# An antibody Fv against an archaeal ferredoxin:thioredoxin reductase

A cysteine closing a Cys-Pro-Cys loop marked the site on the target, ferredoxin:thioredoxin reductase from a Euryarchaeota archaeon. All structures and binding effects were computed and would need confirming by experiment.

Target: MTAAISDEEIEKHTNTLRNFAKSTGYTLNPDDAFLRIIVIGLLENKKRFGYASCPCRIADGQLEKDKDIICPCVYRDPDLVEYGRCLCGLYVNEDYISGKKGREPIPDRRKTHKMSR

Starting Fv: VH: EVQLQESGPGLVKPGGSLSLSCAASGFTLQNFIPSWVRQTPERGLEWVAYILPNGGSTYAPSTVKGRFTVSRDNAKNTLYLQMNSLTSEDTAVYYCAAAEQGSPFGFHYWGQGTLVTVSS VL: DIQMTQSPASLSASVGDRVTITCRASENIKKYVAWYQQKPGKSPKLLVYNAKKLQEGVPSRFSGSGSGTDFSLTISSLQPEDFATYYCQHIYKTPLTFGSGTKLEIK

Backbone model:
């Protein structure tokens, strides 16, 4: 019953994200293959939890506890500045695109929330 | 230093089950997209599954779907592959491999591989 | 599923030769190809990604080319340590299939 996310759903959501990024002054990852993987993760989380939490963080599964990691998460801007990308790599900046940043691991800013899943 | 290490080799009868683990050191799996890849002399390299860092966003190709389940424990920095309903065609060397988040540059990190033998 | 047709299956060459290995995708995968080297008893090692980008630490005699459906890996001056099997892989969409491999033997 729960089939894989369709190509049509993936494309539609990708376009939604592109339009949102453009209208808010952000840049999405230019790697289409990677972007596809992250979009699938967002859509699966939306199916699981009812909201599109970051696919690269462990969600609590409760909206009030996960507000900080609903995409775009509250950690996006500091991670963009410091590392050139958000944790999942959906959003990137010019340092990432040029190769100046983005190769180093990003520390988990959510680490004081000691959740293991 | 970045390292991936699979559990030791396994021998199992057809129809049986086996669980593999892959421990990561020198980096946090949360920053990578790990996969399982297997290899036989006849079929070469075969991608088996990936799992996103959230632990719930997974994919497996139709050849193993429903029989293999990938999971992760971020606290232990460990990737798992549960294999059920095994047949002799599942005999292979199993690698864990990881691609960097932010861009799938290919699998930059590989474990040493572990042999899984399915025989009567 | 996208198929990766790799050729030749095996190749014998001498030190100093220029060799080219090809890989054809069953549909357009843009630049999303990786190439790996695997020596006997060892795990694969990434050589080239995004069709043309050389991985850090890989000798400059290795190069990748191609886009769309046709890709190649070239070794400009074969060295004794280049004896290995080479695989292509697309990383365009799941499943992330590999080519069947090319075994390179040094005469």
């Amino acid at each position: 019953m729960t089939a894989a996310i369709s190509d049509e759903e993936i494309e539609k959501h990708t376009n939604t994200l592109r339009n949102f990024a453009k209208s808010t002054g952000y840049t999405l990852n230019p790697d289409d293959a990677f972007l596809r993987i992250i979009v699938i993760g967002l859509l699966e989380n939306k199916k699981r939890f009812g909201y599109a939490s970051c696919p690269c963080r462990i969600a609590d599964g409760q909206l009030e506890k996960d507000k900080d990691i609903i995409c775009p998460c509250v950690y996006r801007d500091p991670d963009l500045v410091e590392y050139g990308r958000c944790l999942c790599g959906l959003y990137v900046n010019e340092d990432y695109i040029s190769g100046k940043k983005g190769r180093e691991p990003i520390p988990d800013r959510r680490k004081t929330h000691k959740m293991s899943r | 230093e970045v390292q991936l290490q699979e559990s030791g080799p396994g021998l199992v009868k057809p129809g049986g089950s086996l669980s593999l683990s892959c421990a990561a050191s020198g980096f946090t799996l949360q920053n990578f997209i790990p996969s399982w890849v297997r290899q036989t002399p006849e079929r070469g390299l075969e991608w088996v599954a990936y799992i996103l860092p959230n632990g719930g966003s997974t994919y497996a190709p139709s050849t193993v779907k429903g029989r293999f389940t990938v999971s992760r424990d971020n606290a232990k920095n460990t990737l798992y592959l549960q294999m059920n309903s095994l047949t002799s065609e599942d005999t292979a060397v199993y690698y864990c491999a990881a691609a960097e988040q932010g861009s799938p540059f290919g699998f930059h990190y590989w474990g040493q591989g572990t042999l899984v033998t399915v025989s009567s | 599923d996208i198929q990766m047709t790799q050729s030749p299956a095996s190749l014998s060459a001498s030190v100093g030769d220029r060799v080219t290995i090809t890989c054809r995708a069953s549909e357009n995968i843009k630049k999303y190809v990786a190439w790996y080297q695997q020596k006997p008893g060892k795990s694969p090692k990434l050589l080239v990604y995004n069709a043309k980008k050389l991985q850090e630490g890989v000798p400059s005699r290795f190069s990748g080319s191609g886009s769309g459906t046709d890709f190649s890996l070239t070794i400009s001056s074969l060295q004794p340590e280049d004896f290995a099997t080479y695989y292509c892989q697309h990383i365009y969409k799941t499943p992330l299939t590999f080519g069947s491999g090319t075994k390179l033997e040094i005469k």

Numbering was sequential along each chain, and residues labelled heavy or light were the antibody's. Each design was built on, and compared with, the best so far, called the template.

## The cysteine loop and adjacent helix

Design 1 combined heavy N31V+N54K+E100W+G102M. Asn31, Asn54 and Gly102 had hydrogen-bonded to target Ile106, Asn45/Pro55 and Asn29/Tyr96, respectively, while Glu100 grazed target Arg103. The modelled complex seemed far more loosely bound. No reliable pose emerged, although disturbing several polar contacts together was a plausible cause.

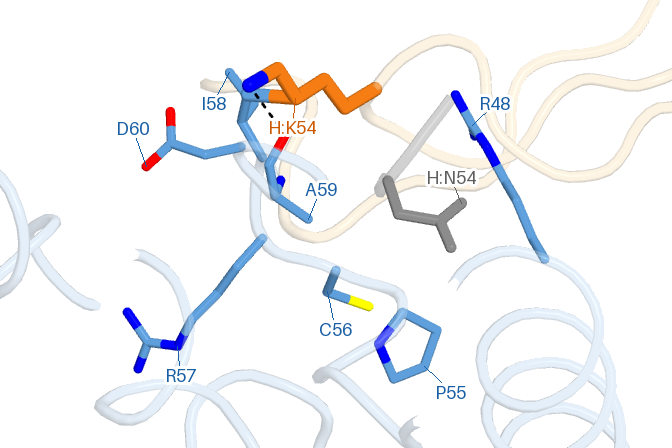
Heavy N54K beside target Pro55, Cys56 and Arg57, with the old side chain gray, the new one orange and target residues blue. Here and below, any dashes link polar atoms that lie close in one sampled model; the description keeps to bonds found in a majority of the models.

Design 2 paired heavy L52W with light Y32H. Leu52 had brushed target Ile37, Gly41 and Pro55; Tyr32 had covered target Asp31 to Ala33 and bonded to the Asp32 backbone. Much weaker binding was computed. The pose was uncertain, but tryptophan may have crowded the helix, or histidine fallen short of the backbone.

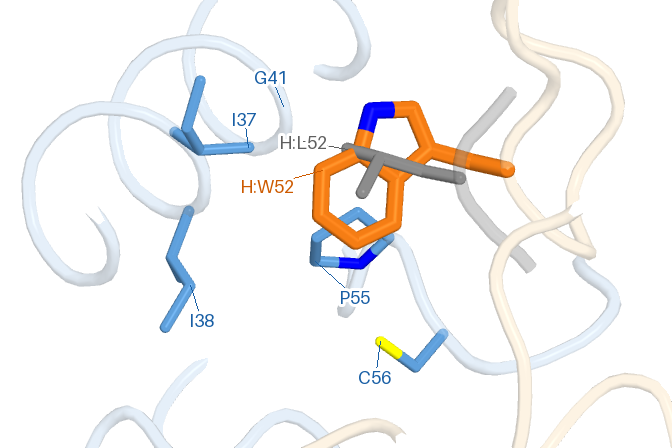
Heavy L52W near target Ile37, Gly41 and Pro55.

Design 3 carried heavy L52E+P104S+F105V and light K93Y. Besides Leu52's marginal contacts, Pro104 had rested on target Ala33 and Phe34, and Lys93 on target Arg36; Phe105 had no steady partner. The swaps left a weaker predicted binder, without a dependable pose. Glutamate and serine perhaps suited this nonpolar surface poorly.

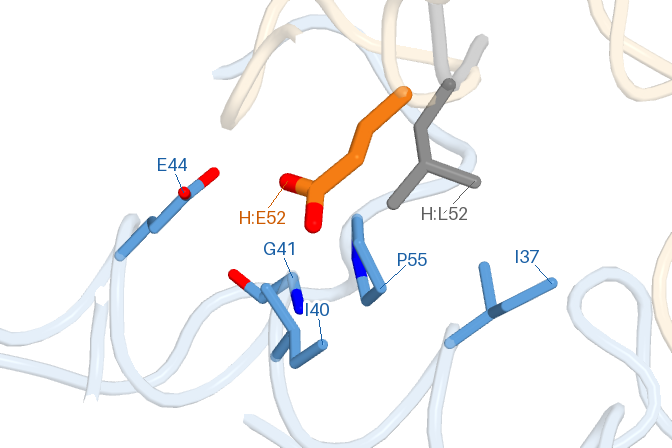
Heavy L52E, overlaid on the template's pose, near target Ile37 and Glu44.

Design 4 introduced heavy P53I+S57K+Q101G and light N50H. Pro53 and Gln101 had contacted target Cys56, Ser57 had bonded to target Glu44, and Asn50 had skimmed target Asp31. The set appeared unfavorable to predicted binding. Placement was unresolved, though both Cys56 contacts may have suffered.

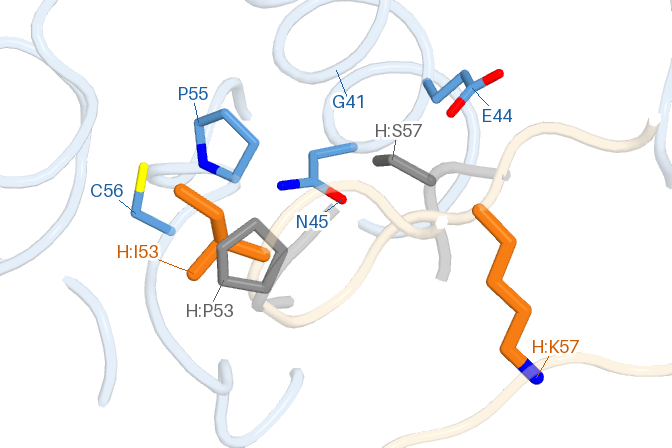
Heavy P53I+S57K near target Glu44, Pro55 and Cys56.

## The acidic patch and neighboring surface

Design 5 joined heavy S103F to light Y32V. Ser103 had bonded to target Asp31, and Tyr32 had lain against that same acidic stretch. The design ranked far below the template in predicted binding and could not be placed reliably. Neither new side chain could hydrogen-bond, which possibly mattered.

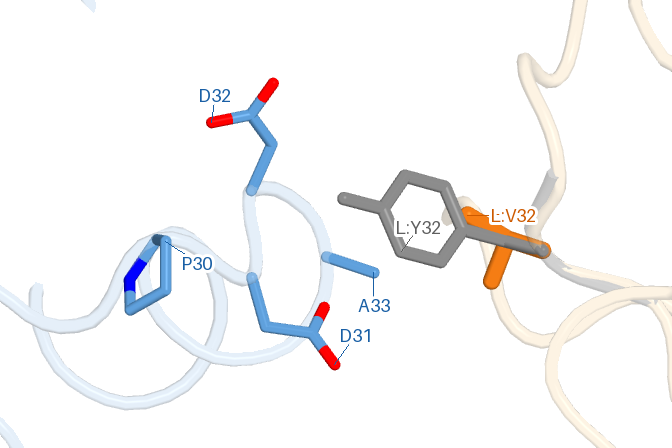
Light Y32V, overlaid on the template's pose, beside target Asp31, Asp32 and Ala33.

Design 6 comprised heavy Q30S+S57R+Q101F+P104G, whose original residues had met target Leu87, Glu44, Cys56 and Ala33/Phe34, respectively. The modelled complex seemed looser, its geometry uncertain. Glycine may have sacrificed both proline's packing and its stiffening of CDR-H3.

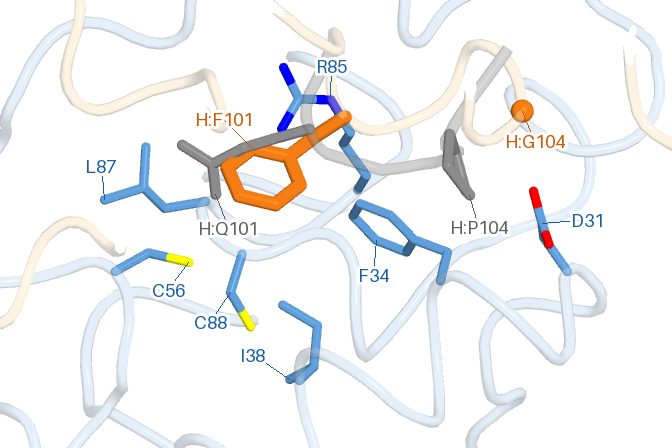
Heavy Q101F+P104G near target Phe34, Cys56 and Leu87.

Design 7 combined heavy G56I+P104G+F105G with light Y92R. Only Pro104 had made firm contacts; Gly56 had grazed target Glu44 and Arg48, and Tyr92 target Ala33 and Arg36. Weaker binding was computed, with no trustworthy pose. The added glycines might have left CDR-H3 too flexible.

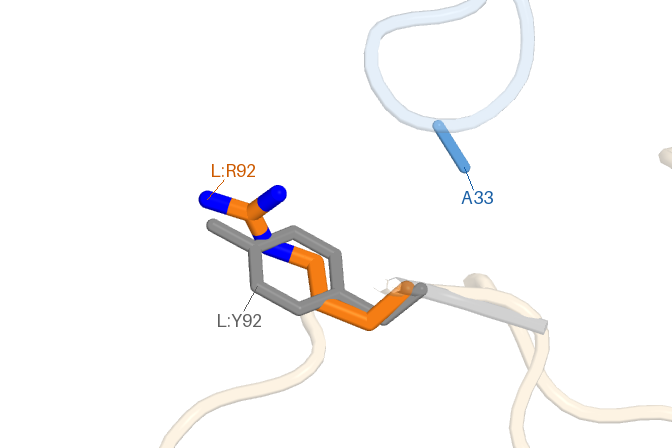
Light Y92R, overlaid on the template's pose, near target Ala33.

## Heavy-chain loops around the cysteine

Design 8 carried heavy N54L+S57T+Q101K, replacing the partners of target Asn45/Pro55, Glu44 and Cys56, respectively. The exchange gave a weaker predicted binder with no settled pose. Leucine lacked asparagine's polar tip, and lysine may have brought charge into nonpolar surroundings.

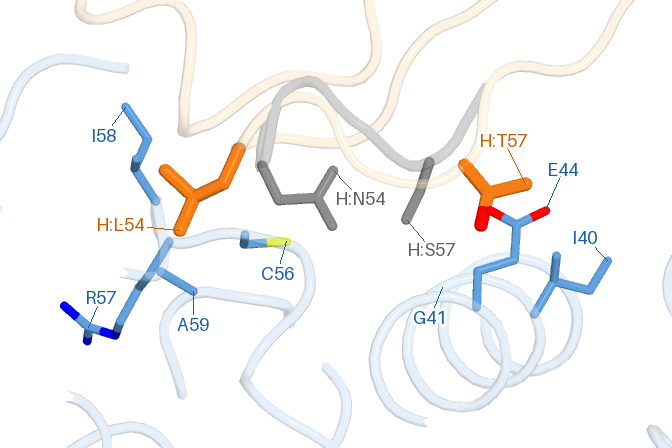
Heavy N54L+S57T, overlaid on the template's pose, near target Glu44, Cys56 and Arg57.

Design 9 introduced heavy N31Q+Q101L+S103Y. Asn31 had engaged target Pro105 and Ile106, Gln101 target Cys56, and Ser103 target Asp31. The set appeared favorable to predicted binding and became the template. Gln31 preserved its predecessor's contacts, Leu101 bridged target Phe34 and Cys56, and Tyr103 instead packed against and bonded to target Arg103. Heavy Asn74 lost target Ile58. Broader packing probably helped, although no edit was tested alone.

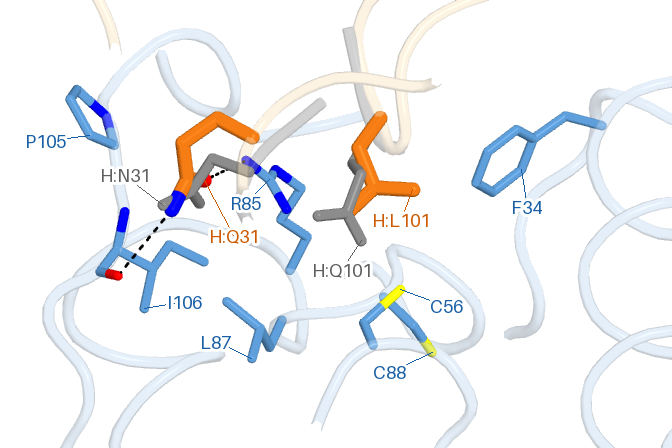
Heavy Q101L+N31Q near target Phe34, Cys56, Pro105 and Ile106.

Design 10 combined heavy P53I+G102T+Y103D with light Y92V. Pro53 had touched target Cys56, Gly102's backbone target Asn29 and Tyr96, and Tyr103 target Arg103; Tyr92 was peripheral. Predicted binding fell far below the template's, and the pose was unreliable. Threonine may have distorted the loop, while aspartate could not supply aromatic packing.

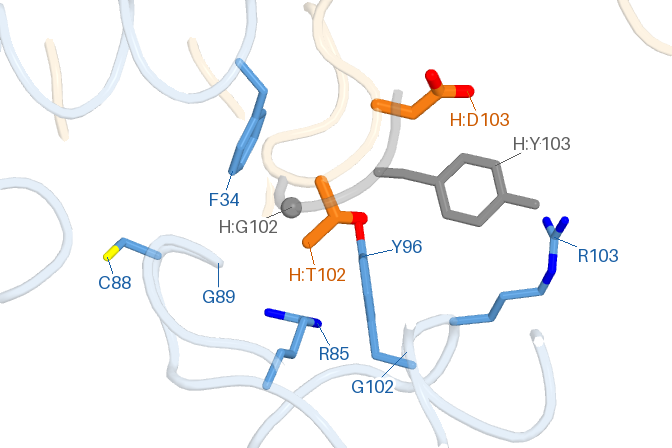
Heavy G102T+Y103D near target Arg85, Tyr96 and Arg103.

## Contacts along the helix and its flanks

Design 11 paired heavy P53R, at the contact with target Cys56, with light Y32F, where tyrosine had bonded to the target Asp32 backbone and covered Ala33. The modelled complex seemed much looser and lacked a clear pose. Losing the hydroxyl could have been costly, but so could substituting a long, charged residue for proline.

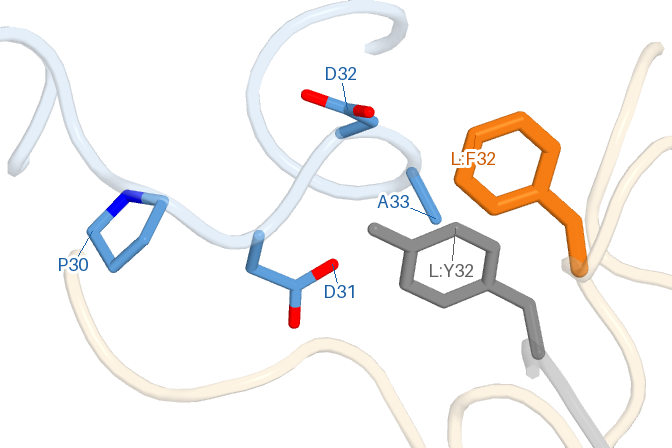
Light Y32F beside target Asp31, Asp32 and Ala33.

Design 12 carried heavy L52Y+G102S. Leu52 had lain lightly against the target helix, and Gly102 had bonded to target Asn29 and Tyr96. Far weaker binding was computed, with placement again uncertain. As in earlier designs, position 52 may have lacked room for a ring, or position 102 for any side chain.

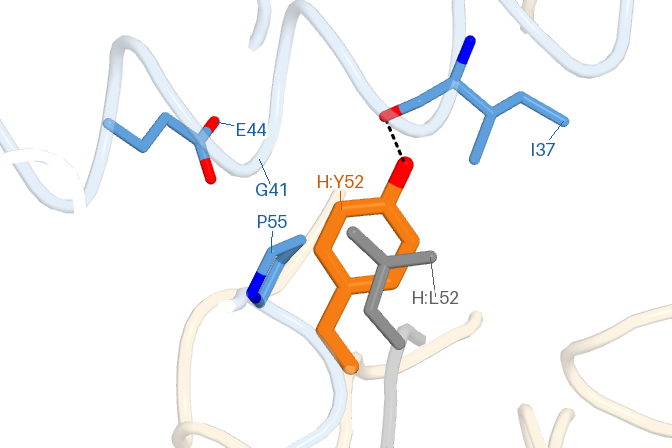
Heavy L52Y near target Ile37, Gly41 and Pro55.

Design 13 introduced heavy S57N+F105L. In this template, Ser57 had no steady contact and Phe105 leaned on target Ile37. The swaps yielded a much stronger predicted binder, the new template. Asn57 packed on target Gly41 and bonded to Glu44 and Asn45, while Leu105 covered target Ala33 and Ile37. Heavy Leu52 settled onto target Ile37, and heavy Asn54 gained target Arg57 but lost its Asn45 bond. Together, the edits apparently fitted the helix more closely.

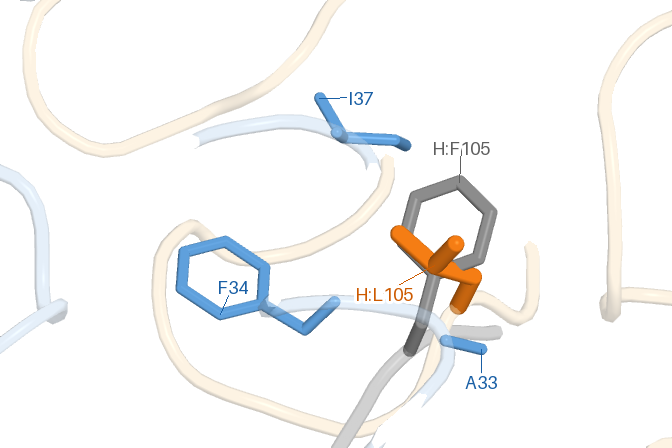
Heavy F105L near target Ala33, Phe34 and Ile37.

Design 14 combined heavy F32Y+N54S with light N50H+L96W. Asn54 had lain along target Pro55 to Arg57 and Asn50 had skimmed target Asp31; Phe32 and Leu96 lacked steady partners. The set appeared favorable to predicted binding and was retained. Ser54 kept the backbone bond to target Pro55, adding a side-chain bond there and a backbone bond to target Arg48. His50 bonded to target Asp31 and Trp96 packed on target Ile37, whereas Tyr32 remained unengaged. Heavy Gln30 reached target Asp108, heavy Asn74 regained target Ile58, and heavy Leu52 lost its Ile37 packing. The new contacts plausibly shared the credit; N50H had also appeared in the lower-ranked design 4.

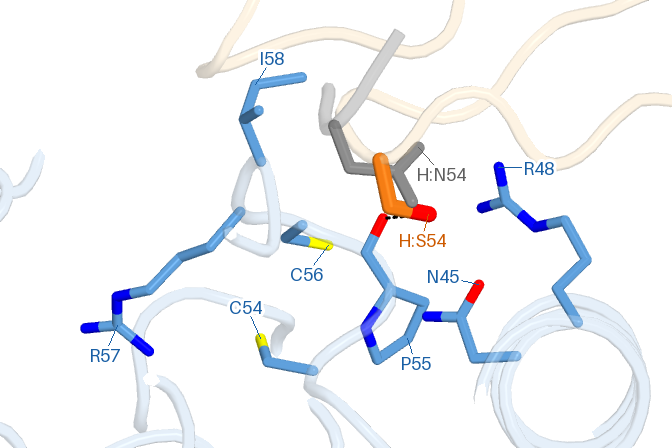
Heavy N54S near target Arg48, Pro55 and Cys56.

## The interface as a whole

Design 14 was best overall, with a confidently modelled interface and far stronger predicted binding than the start. It carried heavy N31Q+F32Y+N54S+S57N+Q101L+S103Y+F105L and light N50H+L96W.

Final Fv: VH: EVQLQESGPGLVKPGGSLSLSCAASGFTLQQYIPSWVRQTPERGLEWVAYILPSGGNTYAPSTVKGRFTVSRDNAKNTLYLQMNSLTSEDTAVYYCAAAELGYPLGFHYWGQGTLVTVSS VL: DIQMTQSPASLSASVGDRVTITCRASENIKKYVAWYQQKPGKSPKLLVYHAKKLQEGVPSRFSGSGSGTDFSLTISSLQPEDFATYYCQHIYKTPWTFGSGTKLEIK

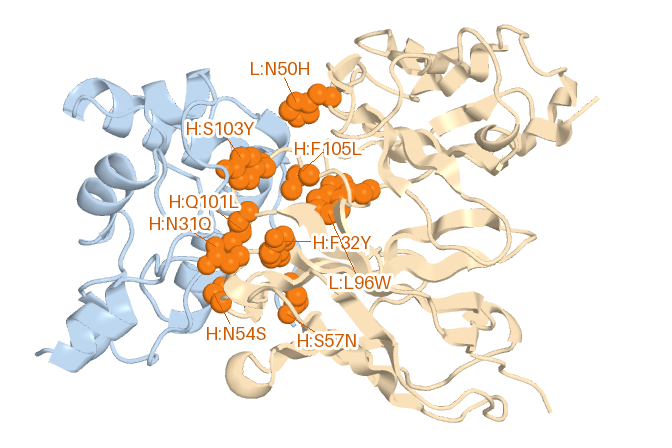
The final complex, target pale blue and binder pale orange, with side chains differing from the start as orange spheres.

The predictions favored nonpolar cover for target Ala33, Phe34, Ile37 and Cys56, supplied by heavy Ile33, Tyr50, Pro53, Leu101 and Leu105 and light Trp96. Compact polar residues at heavy 54 and 57 suited target Pro55 and Glu44, heavy Gln31 reached the target Ile106 backbone, and heavy Tyr103 lay against target Arg85, Tyr96 and Arg103. Light Lys30, Tyr32 and His50 answered target Asp31 and Asp32 with charge and hydrogen bonds.

The predictions disfavored every design that replaced heavy Leu52, Pro53, Gly102 or Pro104, or light Tyr32, and those with long basic side chains at heavy 54, 57 or 101. Because edits always came in groups, these cautions remained inferences about individual positions.